# Designing a minibinder against a Pseudomonas DUF3156 family protein

Target sequence: MNIFGNVERRAQQAFRHLCTQFGHAPSAEDPLQALDEQVGIERRLDYYVRRQFFSRIYKLDVRYALNMSTVPEGRAKWVKGRHWKSDQTALAAWLNQSPELTESLRNLDTEQVELSSEQGQVNLRVRPLPGCFVWTLLPPMHYFVRMKENEVALISGLPALLQARC

Starting binder sequence: DVQEIIRKIFLVYPKAFKDEDKDDEELVELIKKLIELVFELIEKTPGPSAFRFLLFLIFILLEVFLDRKKKKEEEEEEE

This is the structural model for those sequences.
């Protein structure tokens, strides 16, 4: 039996479950990717795999693309569940002036949150820790960190919180 | 609850392997948290299964060590 084929199949099952929670289905072309488009909002879900010596970690990556002309240009990163940091101080100030956005991100356990703004295009990338699928070789174990409904709601609500600032 | 402890372990585990700038103090705190959670799990788990979780802890520590060694070697090669 192919151990790595079984791991991949389990990761695909976990990703499908996540897609269902977000109201979408995986792409026919890539079972670890889902694309969704609403008016003015594109959403992409991916499972990104990190291969370690004795484990594989599939991490959920949520990307939004928004058309918003009022956002200062630049790149910003969310720091340690506290605030946004950017070399472009206007962008950092704009992001940090939203208490609703700040509170949402502080209530979400994340590895990475990044935002870029260029010529009216805003890209938001969220890598939450809930939704990961972990497999270990020794001992043989696997675990899907199921995403709670409130966590799905927090992530799904981020574009609206950004757009409310316009 | 055993299930909540397991969830906490697997929420912490991926943090030890993130690609961003790793502060040694932050990594030590994550490892301490993992150790605490795994021992809490062992205390609440009947006999033979406790051995699996002890093995899991040993290999977590080995995996973290190997990951840091690999990244340190890569930084030295780039200089």
């Amino acid at each position: 039996m192919n151990i790595f084929g079984n791991v991949e199949r389990r990761a695909q099952q976990a990703f499908r479950h996540l897609c269902t929670q977000f109201g979408h289905a995986p792409s026919a072309e890539d079972p670890l990717q889902a694309l969704d488009e609403q008016v003015g909002i594109e959403r992409r879900l991916d499972y990104y795999v990190r291969r370690q010596f004795f484990s594989r970690i599939y991490k959920l990556d949520v990307r939004y693309a928004l058309n918003m002309s009022t956002v200062p240009e630049g790149r910003a990163k969310w720091v340690k569940g506290r605030h946004w940091k950017s070399d472009q101080t206007a962008l950092a100030a704009w992001l940090n002036q939203s208490p609703e956005l700040t509170e949402s991100l502080r209530n979400l356990d994340t590895e990475q949150v990044e935002l870029s703004s260029e010529q009216g295009q805003v890209n938001l990338r969220v890598r939450p820790l809930p939704g990961c699928f972990v497999w270990t070789l020794l001992p043989p174990m696997h675990y899907f960190v199921r995403m709670k409904e409130n966590e799905v709601a927090l992530i799904s609500g981020l574009p609206a919180l950004l757009q409310a600032r316009c | 609850d055993v299930q909540e402890i397991i969830r906490k372990i697997f929420l912490v585990y991926p943090k030890a392997f993130k690609d961003e700038d790793k502060d040694d103090e932050e990594l030590v705190e994550l490892i301490k948290k993992l150790i605490e959670l795994v021992f809490e799990l062992i205390e609440k788990t009947p006999g033979p299964s406790a051995f699996r979780f002890l093995l899991f802890l040993i290999f977590i520590l080995l995996e973290v060590f190997l990951d840091r060694k690999k990244k340190k070697e890569e930084e030295e090669e780039e200089e």

Every structure and effect on binding described here comes from computation, with no experimental measurement behind it.

## Candidate 1: K18A

What happens when the binder's loop residue K18 shrinks to alanine?

Prediction: Computed binding stays about level. Alanine packs against target E111 just as lysine does, which suggests that the long, charged side chain adds little. The starting sequence remains the working design.

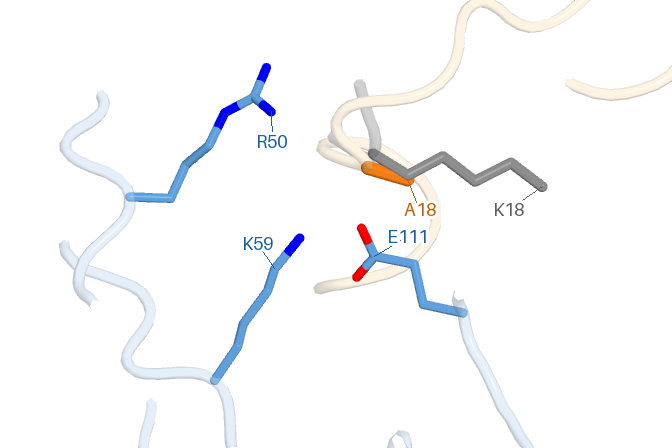
K18A near target R50, K59 and E111, with the old side chain gray, the new one orange and target residues blue. These views use one predicted model apiece and draw its polar contacts as dashes; the description keeps to bonds found in a majority of the models.

## Candidate 2: Y13Q and F56M

How does the binder fare with Y13Q in helix 1 and F56M in helix 3?

Prediction: The pair is expected to reduce affinity. Y13 hydrogen-bonds to target S55 and packs on I57 and V134, whereas glutamine only grazes them. M56 keeps the phenylalanine's contacts with target P139 and M141. Lost aromatic packing is a plausible cause, but either edit could be responsible. Both are dropped.

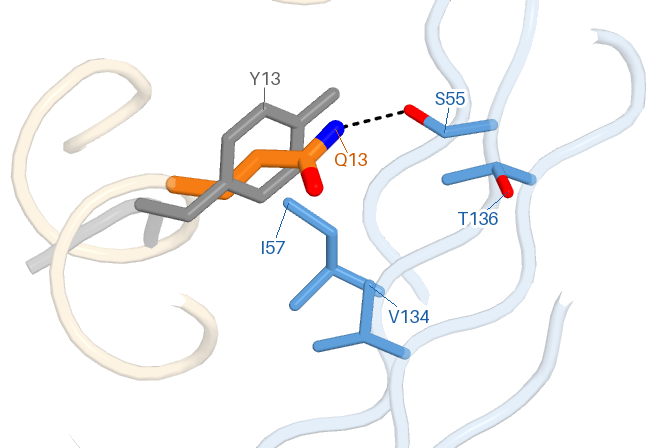
Y13Q beside target S55, I57, V134 and T136.

## Candidate 3: E63K

What does reversing the charge at binder position 63, in helix 3, do?

Prediction: Computed binding goes down. E63 packs along target Q52, F53 and F54 and hydrogen-bonds to the backbone of both phenylalanines. Lysine reaches only Q52, and binder F59, L62 and L66 lose their packing on this loop. A carboxylate can accept hydrogen bonds from backbone NH groups and lysine cannot, so glutamate probably anchors the region. E63 stays.

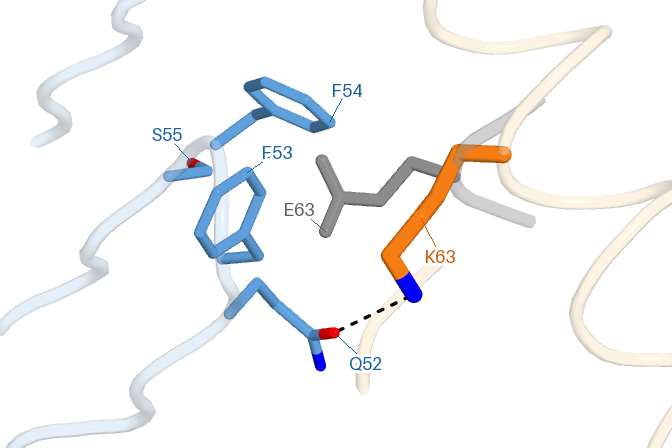
E63K with target Q52, F53, F54 and S55.

## Candidate 4: F56I

How does isoleucine compare with phenylalanine at binder position 56?

Prediction: This edit is predicted to weaken binding. I56 still touches target P139 and M141, but binder R52 loses its hydrogen bond to the target's P140 backbone, and binder F59 shifts from target F54 toward P139. The shorter, branched side chain may seat helix 3 less well than a flat ring does. The working design keeps F56.

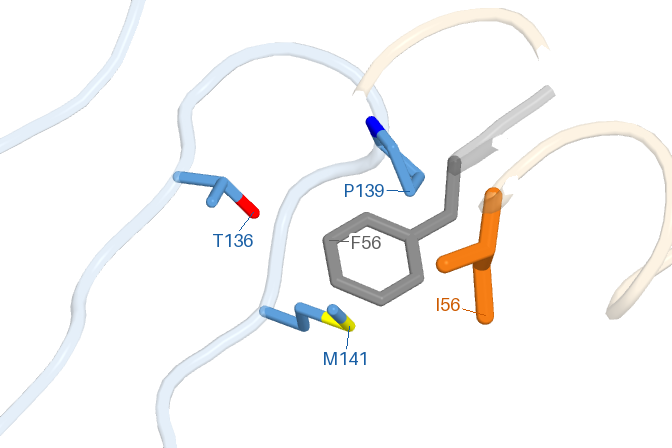
F56I near target T136, P139 and M141.

## Candidate 5: F10S and D19S

What follows from placing serine at binder positions 10, in helix 1, and 19, in the loop?

Prediction: Predicted affinity is far lower. F10 lies across target V134, M141 and Y143, while serine retains only Y143. S19 gives up the aspartate's salt bridge to target R50. Binder R7 also loses its links to target E151 and the R146 backbone. Both hydrophobic and charged contacts suffer, so the cost cannot be assigned to one edit. Neither is kept.

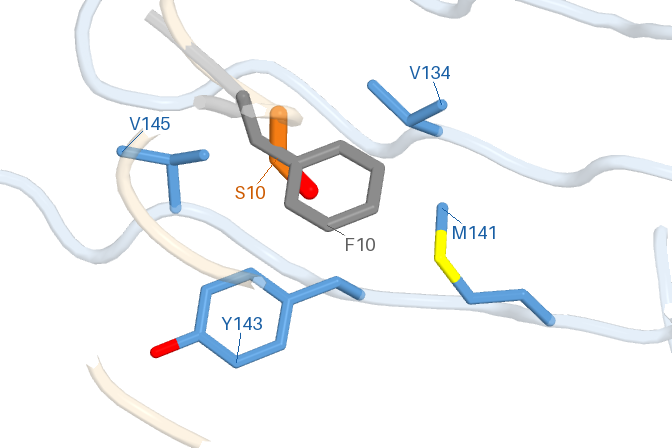
F10S with target V134, M141, Y143 and V145.

## Candidate 6: P14L

What is the effect of exchanging P14, in the binder's helix 1, for leucine?

Prediction: Computed binding goes up sharply. Proline packs on target I57 and C132, and leucine on L129 and C132. New salt bridges join binder E4 to target K148 and binder D19 to target K59. Leucine likely fills this hydrophobic patch better, and it restores a backbone NH that may steady the helix. P14L enters the working design.

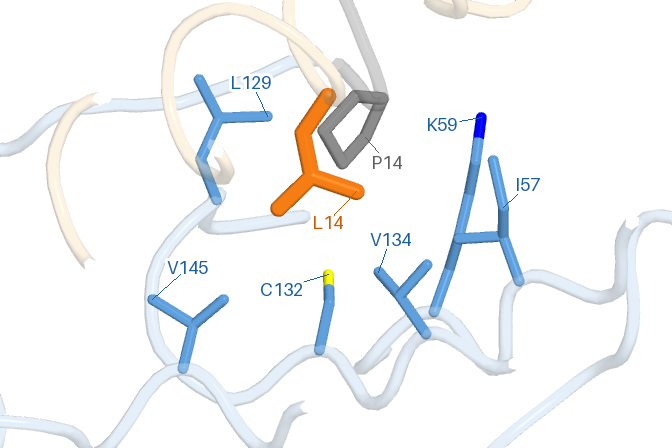
P14L among target I57, K59, L129, C132, V134 and V145.

## Candidate 7: A16L and I60T

How do A16L in helix 1 and I60T in helix 3 affect the working design?

Prediction: Together they are expected to enhance affinity. Neither position makes steady contact with the target, before or after, so the contacts do not explain the gain. An effect on the binder's own packing is possible, though the share of each edit is unknown. Both join P14L in the working design.

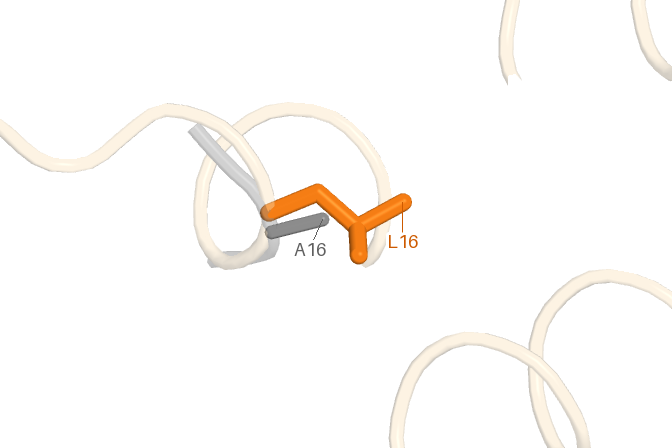
A16L, with no target residue near enough to draw.

## Candidate 8: F59Y

What does adding a hydroxyl to binder F59, in helix 3, do?

Prediction: Predicted affinity is essentially unchanged. Tyrosine packs on target F54 and L138 as phenylalanine does, and its hydroxyl finds no hydrogen-bond partner on the target. The shared ring seems to supply what is needed. The edit is not adopted.

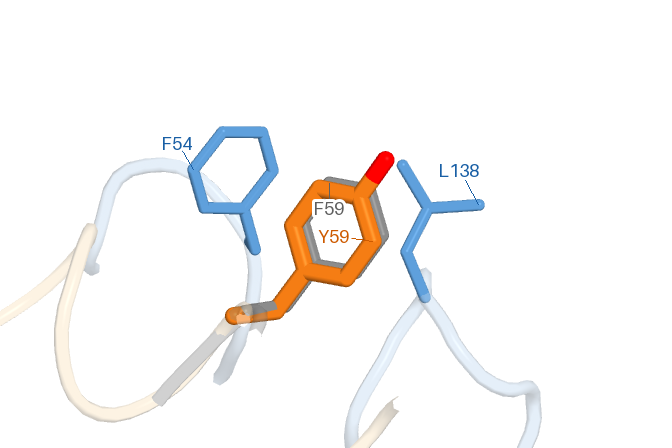
F59Y beside target F54 and L138.

## Candidate 9: R52M

How does the binder respond when R52, in helix 3, becomes methionine?

Prediction: The edit is predicted to leave binding about the same. Methionine preserves the packing on target P139 and M141 but loses arginine's hydrogen bond to the P140 backbone. That bond appears dispensable when a long side chain still covers the surface. The working design retains R52.

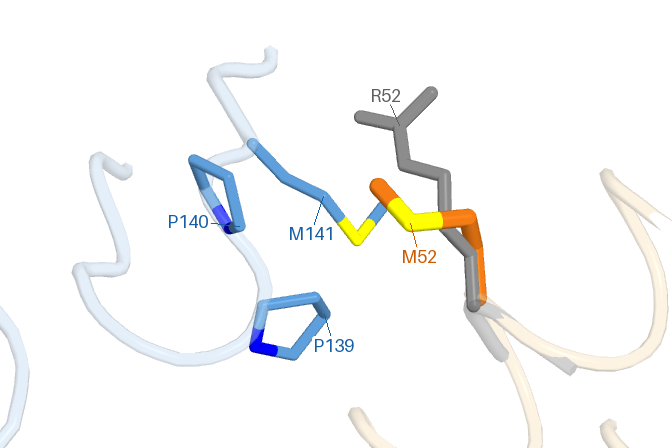
R52M with target P139, P140 and M141.

## Candidate 10: F17L and F56Y

What comes of combining F17L in helix 1 with F56Y in helix 3?

Prediction: This combination is predicted to weaken binding greatly. F17 packs on target R50, Q52 and I57, and its backbone hydrogen-bonds to R50 and K59. Leucine makes only faint contact, and binder D19 loses its salt bridges to target K59 and R127. Y56 keeps target P139 and M141 but loses T136. The F17 ring may position the adjoining binder loop, although its role cannot be separated from the effect of F56Y. Both edits are discarded.

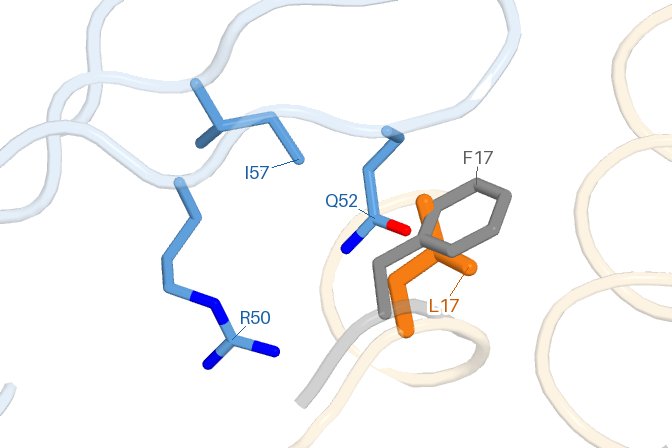
F17L near target R50, Q52 and I57.

## Candidate 11: Y13F and K18Q

What happens with phenylalanine at binder position 13 and glutamine at 18?

Prediction: Computed binding barely moves. F13 loses the hydrogen bond to target S55 but still packs on I57 and V134. Q18 stays against target E111 and adds a backbone hydrogen bond to R50. Read alongside candidate 2, this suggests that the ring at 13 matters more than its hydroxyl, though both comparisons involve a second edit. The working design stands.

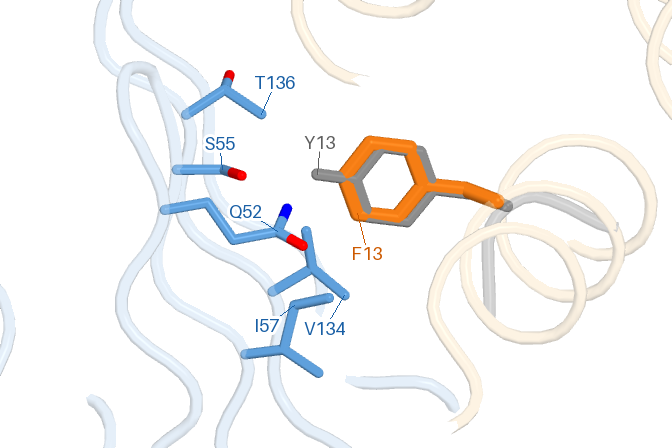
Y13F with target Q52, S55, I57, V134 and T136.

## Candidate 12: I6K and I58K

How does the binder fare with lysine replacing I6 in helix 1 and I58 in helix 3?

Prediction: Affinity is expected to stay much the same. K6 packs on target Y143 as isoleucine does, probably through the hydrocarbon part of its side chain. Position 58 has no steady target contact with either residue. Binder F10 and R52 lose their packing on target M141, with no evident net cost. Neither edit is carried forward.

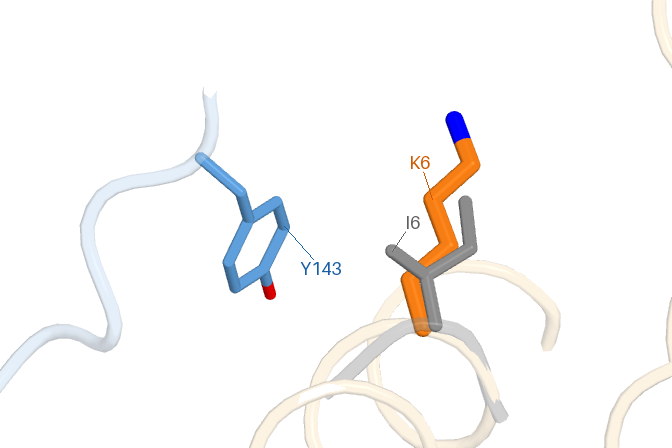
I6K beside target Y143.

## Candidate 13: K18Q

What does K18Q do by itself in the binder's loop?

Prediction: Predicted affinity is neither clearly higher nor lower. Glutamine keeps the packing on target E111. As with alanine, removing the positive charge seems harmless. This also makes it less likely that K18Q masks a cost of Y13F in candidate 11. K18 stays.

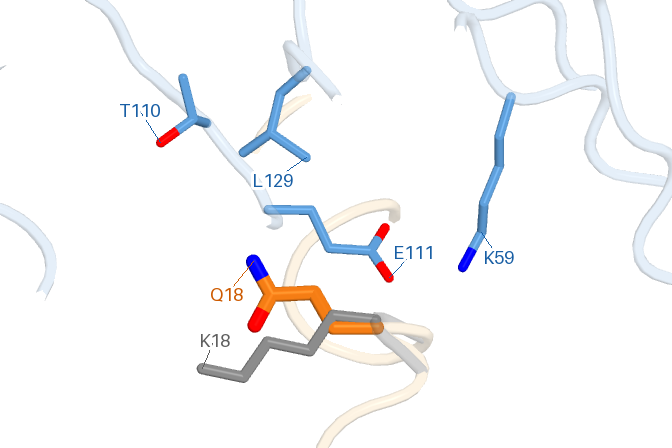
K18Q near target K59, T110, E111 and L129.

## Candidate 14: K15R

How does arginine compare with lysine at binder position 15, in helix 1?

Prediction: Computed binding holds steady. Both residues form a salt bridge with target D109 and pack on L129. Arginine also comes near the like-charged target K80, while binder Y13 gains a hydrogen bond to target Q52. Either long, positive side chain appears adequate, and the working design keeps lysine.

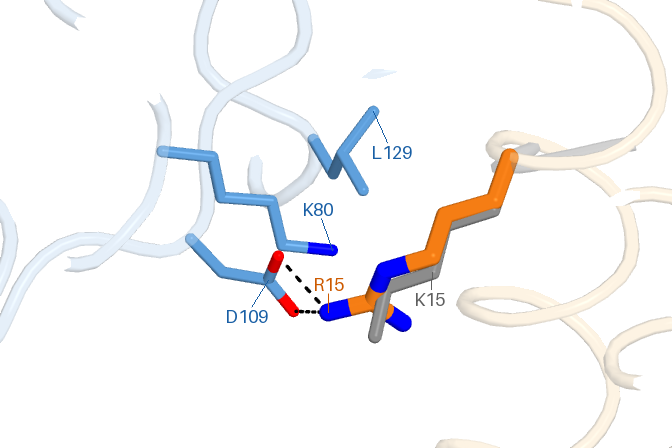
K15R with target K80, D109 and L129.

## Candidate 15: L55M

What is the effect of methionine in place of binder L55, in helix 3?

Prediction: No appreciable change in affinity is expected. Both side chains rest on target P139, a nonpolar contact that seems indifferent to the extra flexibility of methionine. The edit is set aside.

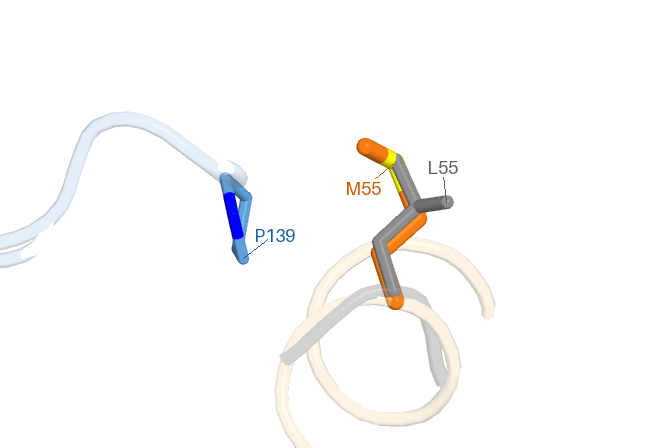
L55M beside target P139.

## Candidate 16: K15R and E78A

What happens when K15R is paired with E78A, near the binder's C-terminus?

Prediction: The pair is predicted to bind about as well as the working design. R15 again pairs with target D109 and packs on L129, and position 78 makes no steady target contact as glutamate or alanine. Since K15R alone is neutral, E78A probably contributes little. Neither is kept.

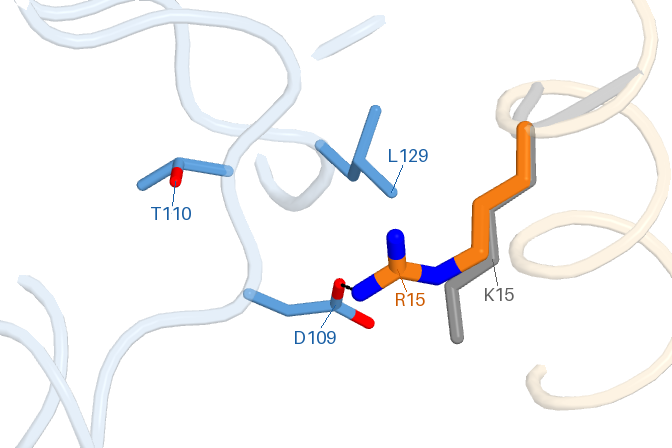
K15R near target D109, T110 and L129.

## The resulting design

The best design overall is candidate 7, carrying P14L, A16L and I60T. Its predicted binding is far stronger than that of the starting binder, and its interface is modelled with confidence.

Final binder sequence: DVQEIIRKIFLVYLKLFKDEDKDDEELVELIKKLIELVFELIEKTPGPSAFRFLLFLIFTLLEVFLDRKKKKEEEEEEE

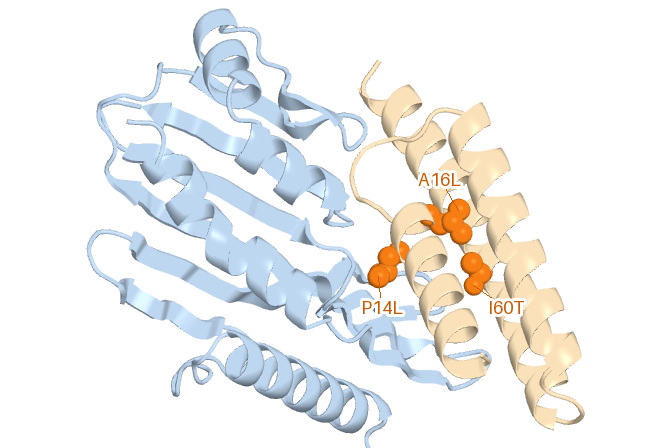
The whole final complex, with the target pale blue, the binder pale orange and side chains that differ from the start as orange spheres.

## What this target wants from a binder

The predictions favor a hydrophobic face on binder helix 1, laid over target I57, L129, C132, V134, M141 and Y143. Leucine at 14 is the best-supported choice, far ahead of proline. Rings at 10, 13 and 17 look worth preserving, with tyrosine or phenylalanine at 13, although the evidence comes from paired edits.

In helix 3, they favor phenylalanine at 56 against target T136, P139 and M141, and glutamate at 63 to hydrogen-bond to the backbone of target F53 and F54. Either phenylalanine or tyrosine serves at 59.

Charged contacts border this core in the model. Binder D19 meets target R50, K59 and R127, binder R7 meets target E151, and lysine or arginine at 15 meets target D109. Binder positions 6, 18, 52, 55, 58 and 78 tolerate the replacements tried. L16 and T60 are favored as a pair, despite making no steady target contact.

The predictions argue against lysine at 63, isoleucine at 56, and the combinations Y13Q with F56M, F10S with D19S, and F17L with F56Y, each of which removes an aromatic ring from the binding face of helix 1.